# Editing an antibody against a PKD domain

The target is the PKD domain of beta-L-arabinobiosidase from Bifidobacterium longum subsp. longum.

Target sequence (residues carry no prefix): TPQVDAYVSSSTSSGAKLVGTVKDDGLPAEGDVTTTWSQVSGPEGGTAKFVDASAASTTVTFNKEGDYVLKLTASDGEKEGSKEITVHGIPSDGTVN

Starting antibody Fv (H: marks the heavy chain and L: the light, each numbered sequentially): VH: QVQLQESGPGLVKPSETLSLTCTVSGFSDHLDPDHWVRQAPGKGLEWLGVIYFDGNDYYNTPFTSRLTISVDTSKNQFSLKLSSVTAADTAVYYCARSNLRLEVHWGQGTLVTVSS VL: EIVLTQSPDFQSVTPKEKVTITCRASQSVYRHLHWYQQKPDQSPKLLIKHASRLVSGIPSRFSGSGSGTDFTLTINSLEAEDAATYYCQQSRRSSRTFGQGTKLEIK

Computed backbone of the complex, before any changes:
Amino acid sequence: TPQVDAYVSSSTSSGAKLVGTVKDDGLPAEGDVTTTWSQVSGPEGGTAKFVDASAASTTVTFNKEGDYVLKLTASDGEKEGSKEITVHGIPSDGTVN
Amino acid sequence: QVQLQESGPGLVKPSETLSLTCTVSGFSDHLDPDHWVRQAPGKGLEWLGVIYFDGNDYYNTPFTSRLTISVDTSKNQFSLKLSSVTAADTAVYYCARSNLRLEVHWGQGTLVTVSS
Amino acid sequence: EIVLTQSPDFQSVTPKEKVTITCRASQSVYRHLHWYQQKPDQSPKLLIKHASRLVSGIPSRFSGSGSGTDFTLTINSLEAEDAATYYCQQSRRSSRTFGQGTKLEIK
């Protein structure tokens, strides 16, 4: 069963960097499994946009400030594993006021 | 038994918008990503784009300015809109749904002809 | 953008022979490379997923190998029904791509 871990390595107005790692049977497996990031929840009207939802590590941007729950899911073709993290999103739409 | 079916006009005039809907029936997780693929007569497969249930979408580079994919989860449908079409957009259009295990379900395909 | 280049574009083959089709990626796709078969007037059909995993219901004469940038689809004893066009496809990125296709015909 893929074991998924994830954390935020940095968070700025240009995006939050998400780092995901996947192990299968205790060994690193990121290159051997399919991964997907998704948004589970967020502030009303808030959306998370992943630069590449299929990459285990990717940048995410947000349209509204607030707490978002994001999930990394991994599959080896037979079994799935996942990890949810909470990220405080900082809007990156370039609006200055 | 997941089944996908494309629907929409088979003839579209140049400069107008090509609009197709894919209806998914049978037992399927609508959280799986939805794709559009096309194939011009006598040519290879061309992937157009994908939309995930959370609204994240990704498009083949030549189509980023003209193509929108959307999903209606209440109807178990997803749609393609391709604006400003020309004869080069004449093709069979396929919809598909995949999952993380790469269980892929394809529609039959529908021919759309762009002609005056 | 990840470009997939197949070789050959076309091959005329005799039944029962071994056929090899290659797919080269412009950058590593690890094992996220899949093979499809398409017969005239039909939707594509997945044969091999994750470089080497045979899809349930696909005959065992089909096999796949490779990782990174170089991949091979093999048909170990070609049958007449295998005349079709074959495509590789990568899913390493959310923006998927197909190879240009390899058409197999029976002599």

All structures, and all judgments of whether an edit raises, lowers or preserves binding, are computed rather than measured.

## CDR-L3 and the heavy-chain loops

Q: Round 1 makes L:S94A. The serine hydrogen-bonds with D52, S54 and the backbone of A53 in a target loop. Is the variant a stronger or weaker binder than the parent, the best design so far?

A: Slightly stronger, by prediction, and it becomes the parent. Alanine keeps only the bond from its backbone to D52. The hydroxyl's bonds may do little more than repay the cost of shedding water.

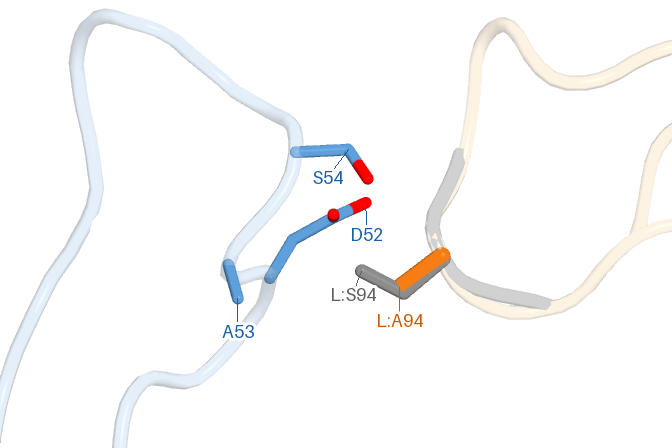
L:S94A, with the old side chain gray, the new one orange, and target residues D52, A53 and S54 blue. The close-ups each come from a single predicted structure, whose polar contacts are dashed; the text follows the consensus of the predictions, so the two can differ.

Q: Round 2 makes H:F53H in CDR-H2. The phenylalanine rests against S38 in the starting design but has no consistent contact in the parent. Could histidine give a tighter hold?

A: Yes, the modelled hold is tighter, and the edit stays. Histidine only grazes S38, which hardly explains the gain. A smaller, more polar ring may better suit this polar stretch of strand.

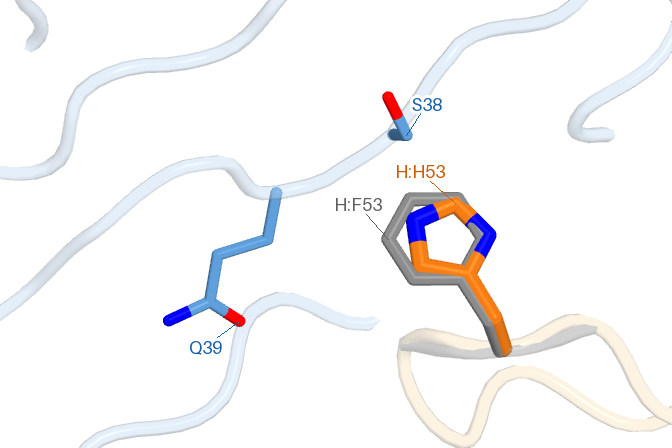
H:F53H beside target residues S38 and Q39.

Q: Round 3 makes H:L102R, replacing a CDR-H3 leucine with no lasting target contact. Does the variant show enhanced affinity?

A: No, predicted affinity is comparable, so the parent stands. L:H32 gains contact with T34, but the arginine does not engage the target, probably leaving its charge with little to do.

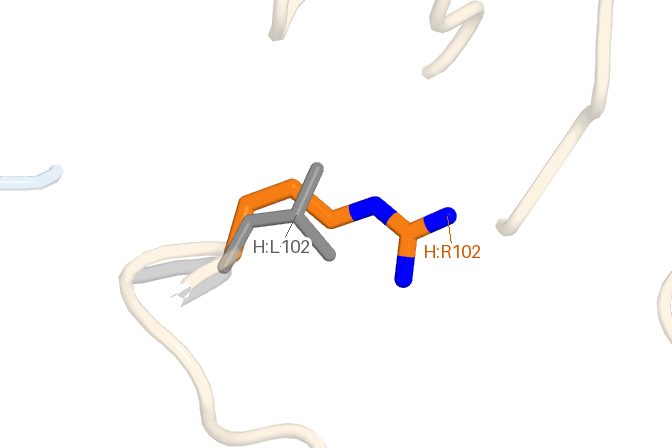
H:L102R, with no target residue near enough to draw.

Q: Round 4 makes L:A94K, where alanine's backbone bonds to D52. For binding, is this an upgrade or a downgrade?

A: A large predicted downgrade, and alanine stays. The variant cannot be placed reliably on the target, so its contacts are unknown. Lysine might seem a natural partner for acidic D52, but there may be no room for it.

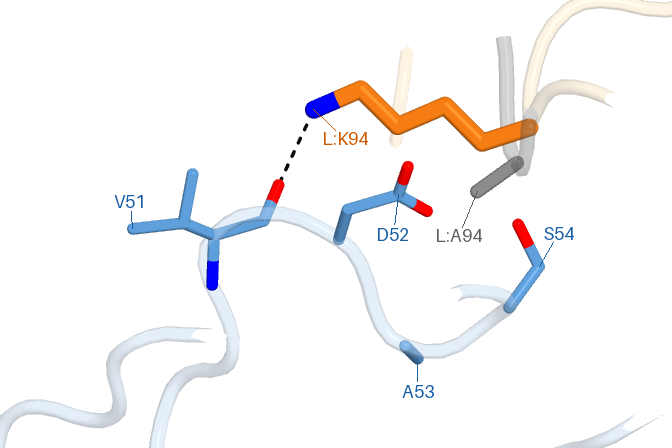
L:A94K beside target residues V51, D52, A53 and S54.

Q: Round 5 makes L:A94Q, giving the same D52-bonded position a neutral amide. Any binding penalty?

A: Yes, a large computed penalty, and the edit is dropped. Again, no trustworthy binding arrangement emerges. Since charged and neutral long side chains both fare badly, size is the likelier cause.

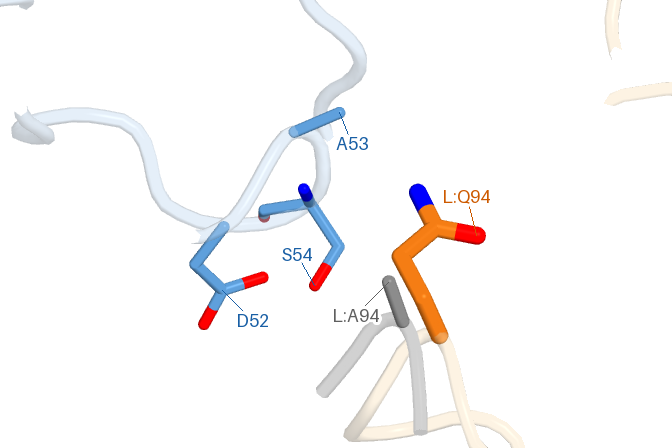
L:A94Q beside target residues D52, A53 and S54.

Q: Round 6 makes H:L100Y. This CDR-H3 leucine lies across strand residues T34, T73 and S75. Which describes the variant better, stronger or weaker?

A: Neither; it is predicted to bind equivalently, and leucine stays. Tyrosine leans on S75 and E80 and bonds to S75 through its backbone. Elsewhere, salt bridges form from H:R101 to E78 and from L:R92 to E30. These gains may merely offset the lost threonine contacts.

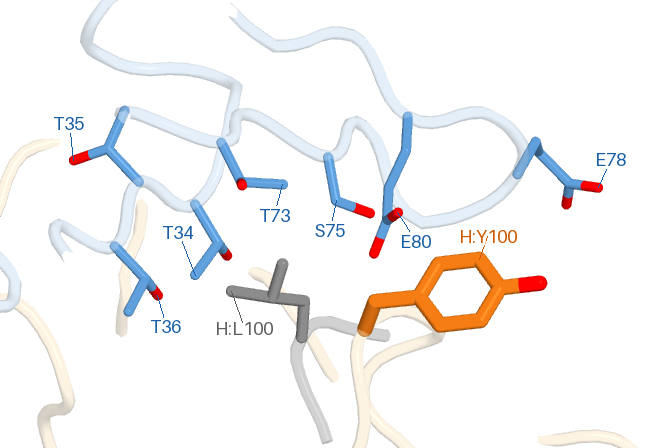
H:L100Y among target residues including T34, T73, S75 and E80.

## The interface rim and the light-chain contacts

Q: Round 7 combines H:H53F, H:S98T, H:L102R and L:A51S. The histidine brushes S38, while the other three residues lack regular target contacts. Could the set tighten the hold?

A: No, the predicted hold is far looser, and the set is discarded. Phenylalanine settles against S38, H:R102 skims T34, and H:T98 and L:S51 stay out of contact. Undoing round 2 plausibly contributes, but the blame cannot be assigned to one edit.

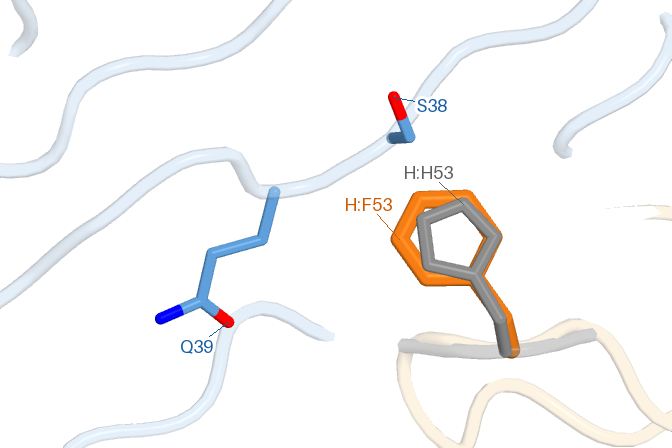
H:H53F beside target residues S38 and Q39.

Q: Round 8 makes L:R93N in CDR-L3, where arginine forms a salt bridge with D52. Is affinity enhanced?

A: No, computed affinity is comparable, and arginine stays. Asparagine lightly touches D52 and S54. H:D57 gains a salt bridge with K49, while H:Y52 and H:G55 lose hydrogen bonds. The D52 bridge seems dispensable, perhaps because other contacts compensate.

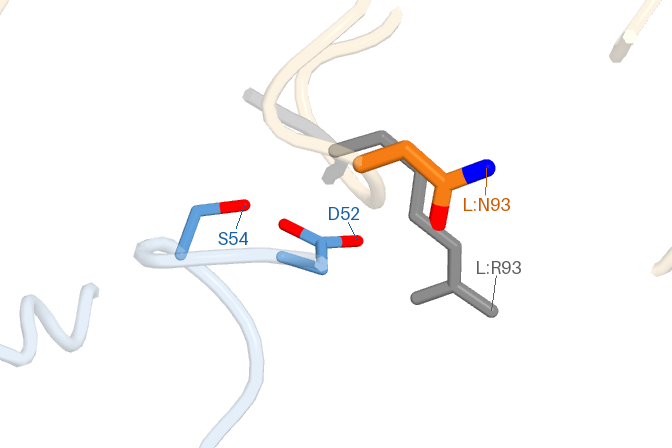
L:R93N beside target residues D52 and S54.

Q: Round 9 makes L:H32S. This CDR-L1 histidine sits against V33 and bonds to its backbone. Upgrade or downgrade?

A: Neither; the prediction is a sideways move, leaving the parent unchanged. Serine just reaches G31, while L:R31 now meets G31 and L:H50 leans on T34. These neighbours may make up for the missing ring.

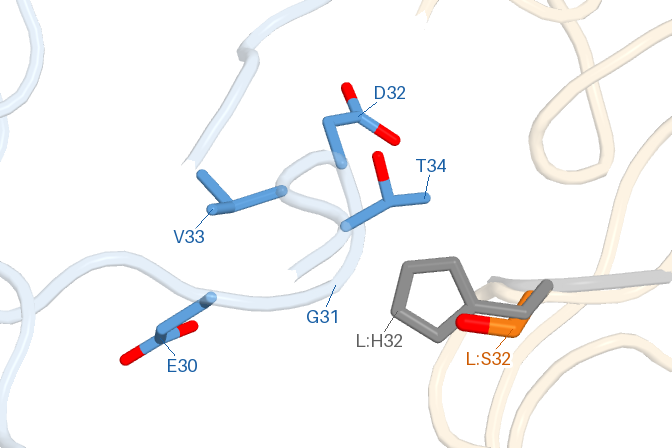
L:H32S beside target residues E30 through T34.

Q: Round 10 combines H:S98T and H:L102R in CDR-H3 with L:S95L and L:R96Q in CDR-L3. L:R96 grazes S54, and the others have no persistent target contact. Any binding penalty?

A: None; it is a predicted bonus, and all four edits carry forward. None of the new residues steadily touches the target, so contacts do not explain the gain; altered loop support is one possibility. H:L102R was neutral alone, and both heavy-chain edits also appeared in round 7, so no single edit earns the credit.

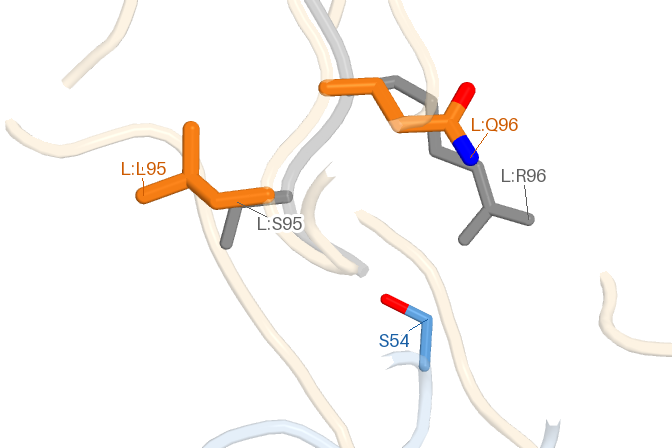
L:R96Q and L:S95L near target residue S54.

## The target loop around D52

Q: Round 11 makes H:Y58W. This CDR-H2 tyrosine lies along V51, D52 and A53 and hydrogen-bonds to the backbones of F50 and A53. Is the variant stronger or weaker?

A: Far weaker, by prediction, so tyrosine stays. Tryptophan covers F50 through A53 and bonds to the V51 backbone, but tyrosine's bonds disappear, and H:Y52 loses contact with T36 and A53. The bigger ring, lacking a hydroxyl, probably disturbs a close fit.

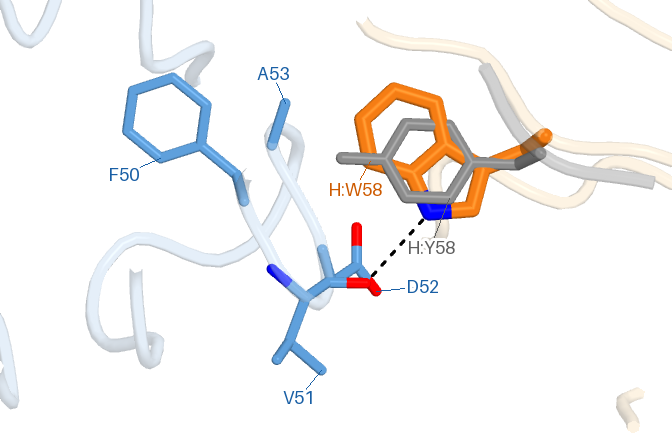
H:Y58W beside target residues F50, V51, D52 and A53.

Q: Round 12 makes L:A94S, restoring serine where alanine bonds to D52 only through its backbone. Could that give a tighter hold?

A: No, the modelled hold stays similar, and alanine remains. Serine regains bonds with D52 and S54, while L:H50 and L:R53 lose theirs to T34 and D76. Together with round 1, this suggests that both small residues fit and that alanine's edge is slight at most.

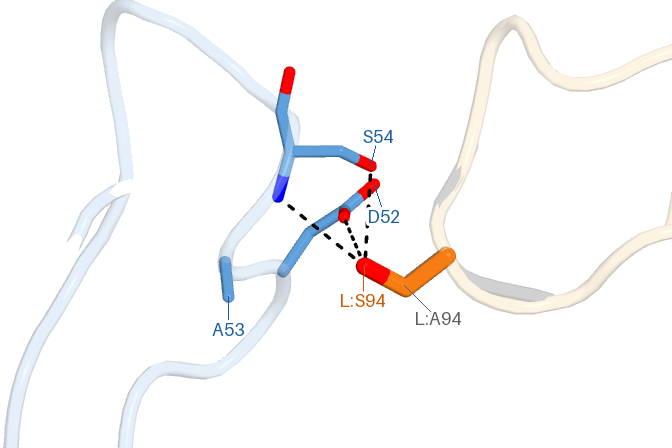
L:A94S beside target residues D52, A53 and S54.

## The target surface around G77

Q: Round 13 makes H:R101N. This CDR-H3 arginine rests on G77 and forms a salt bridge with E80. Does affinity improve on the parent's?

A: No, expected affinity is comparable, and the edit is not kept. Asparagine retains the G77 contact and hydrogen-bonds to S75, which may help replace the bridge.

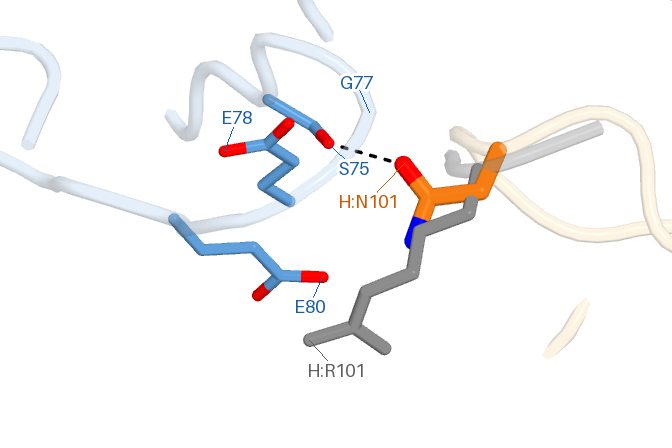
H:R101N beside target residues S75, G77, E78 and E80.

Q: Round 14 makes H:R101F, exchanging that same partner of G77 and E80 for an aromatic ring. Upgrade or downgrade?

A: Neither; computed binding moves sideways, and arginine stays. Phenylalanine spreads over S75, G77, E78 and K79. Charged, polar and aromatic residues all reach G77 and fare alike, suggesting that the charge is optional.

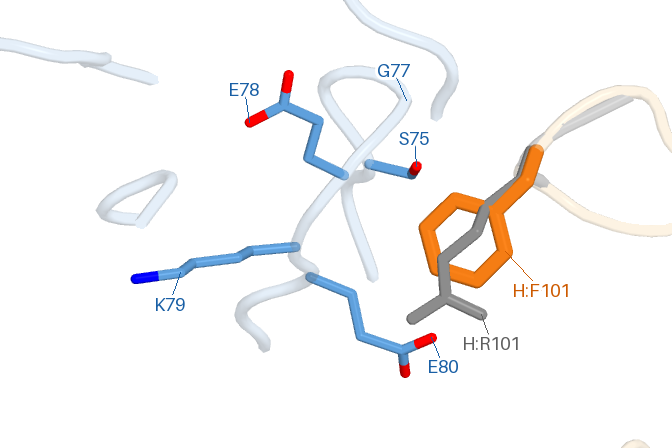
H:R101F beside target residues S75, G77, E78, K79 and E80.

## The whole interface

The best design comes from round 10 and carries H:F53H, H:S98T, H:L102R, L:S94A, L:S95L and L:R96Q. It is predicted to bind far better than the start, with a confidently modelled interface.

Its sequence: VH: QVQLQESGPGLVKPSETLSLTCTVSGFSDHLDPDHWVRQAPGKGLEWLGVIYHDGNDYYNTPFTSRLTISVDTSKNQFSLKLSSVTAADTAVYYCARTNLRREVHWGQGTLVTVSS VL: EIVLTQSPDFQSVTPKEKVTITCRASQSVYRHLHWYQQKPDQSPKLLIKHASRLVSGIPSRFSGSGSGTDFTLTINSLEAEDAATYYCQQSRRALQTFGQGTKLEIK

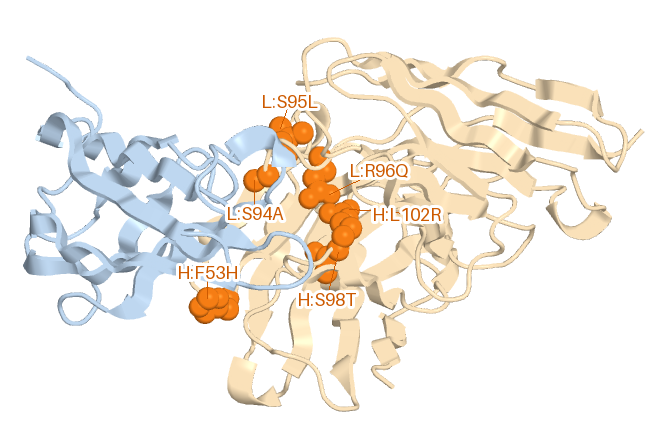
The final complex, with the target pale blue, the binder pale orange and side chains that differ from the start as orange spheres.

The predictions favor a close fit along the target's F50 to S54 stretch. Keep tyrosine at H:58, where it combines packing with bonds to the target backbone, and alanine or serine at L:94. Avoid tryptophan at the first and lysine or glutamine at the second.

H:Y52, H:D54, H:N56, L:Y30, L:H50 and L:R53 also carry the modelled interface through packing and hydrogen bonds, though no edit tests them. Other contact positions look tolerant: leucine or tyrosine at H:100; arginine, asparagine or phenylalanine at H:101; histidine or serine at L:32; and arginine or asparagine at L:93.

At the rim, the predictions favor histidine over phenylalanine at H:53, and H:T98, H:R102, L:L95 and L:Q96 as a set. Avoid choosing edits merely for extra hydrogen bonds or salt bridges, since here the predicted gains come from residues that touch the target lightly or not at all.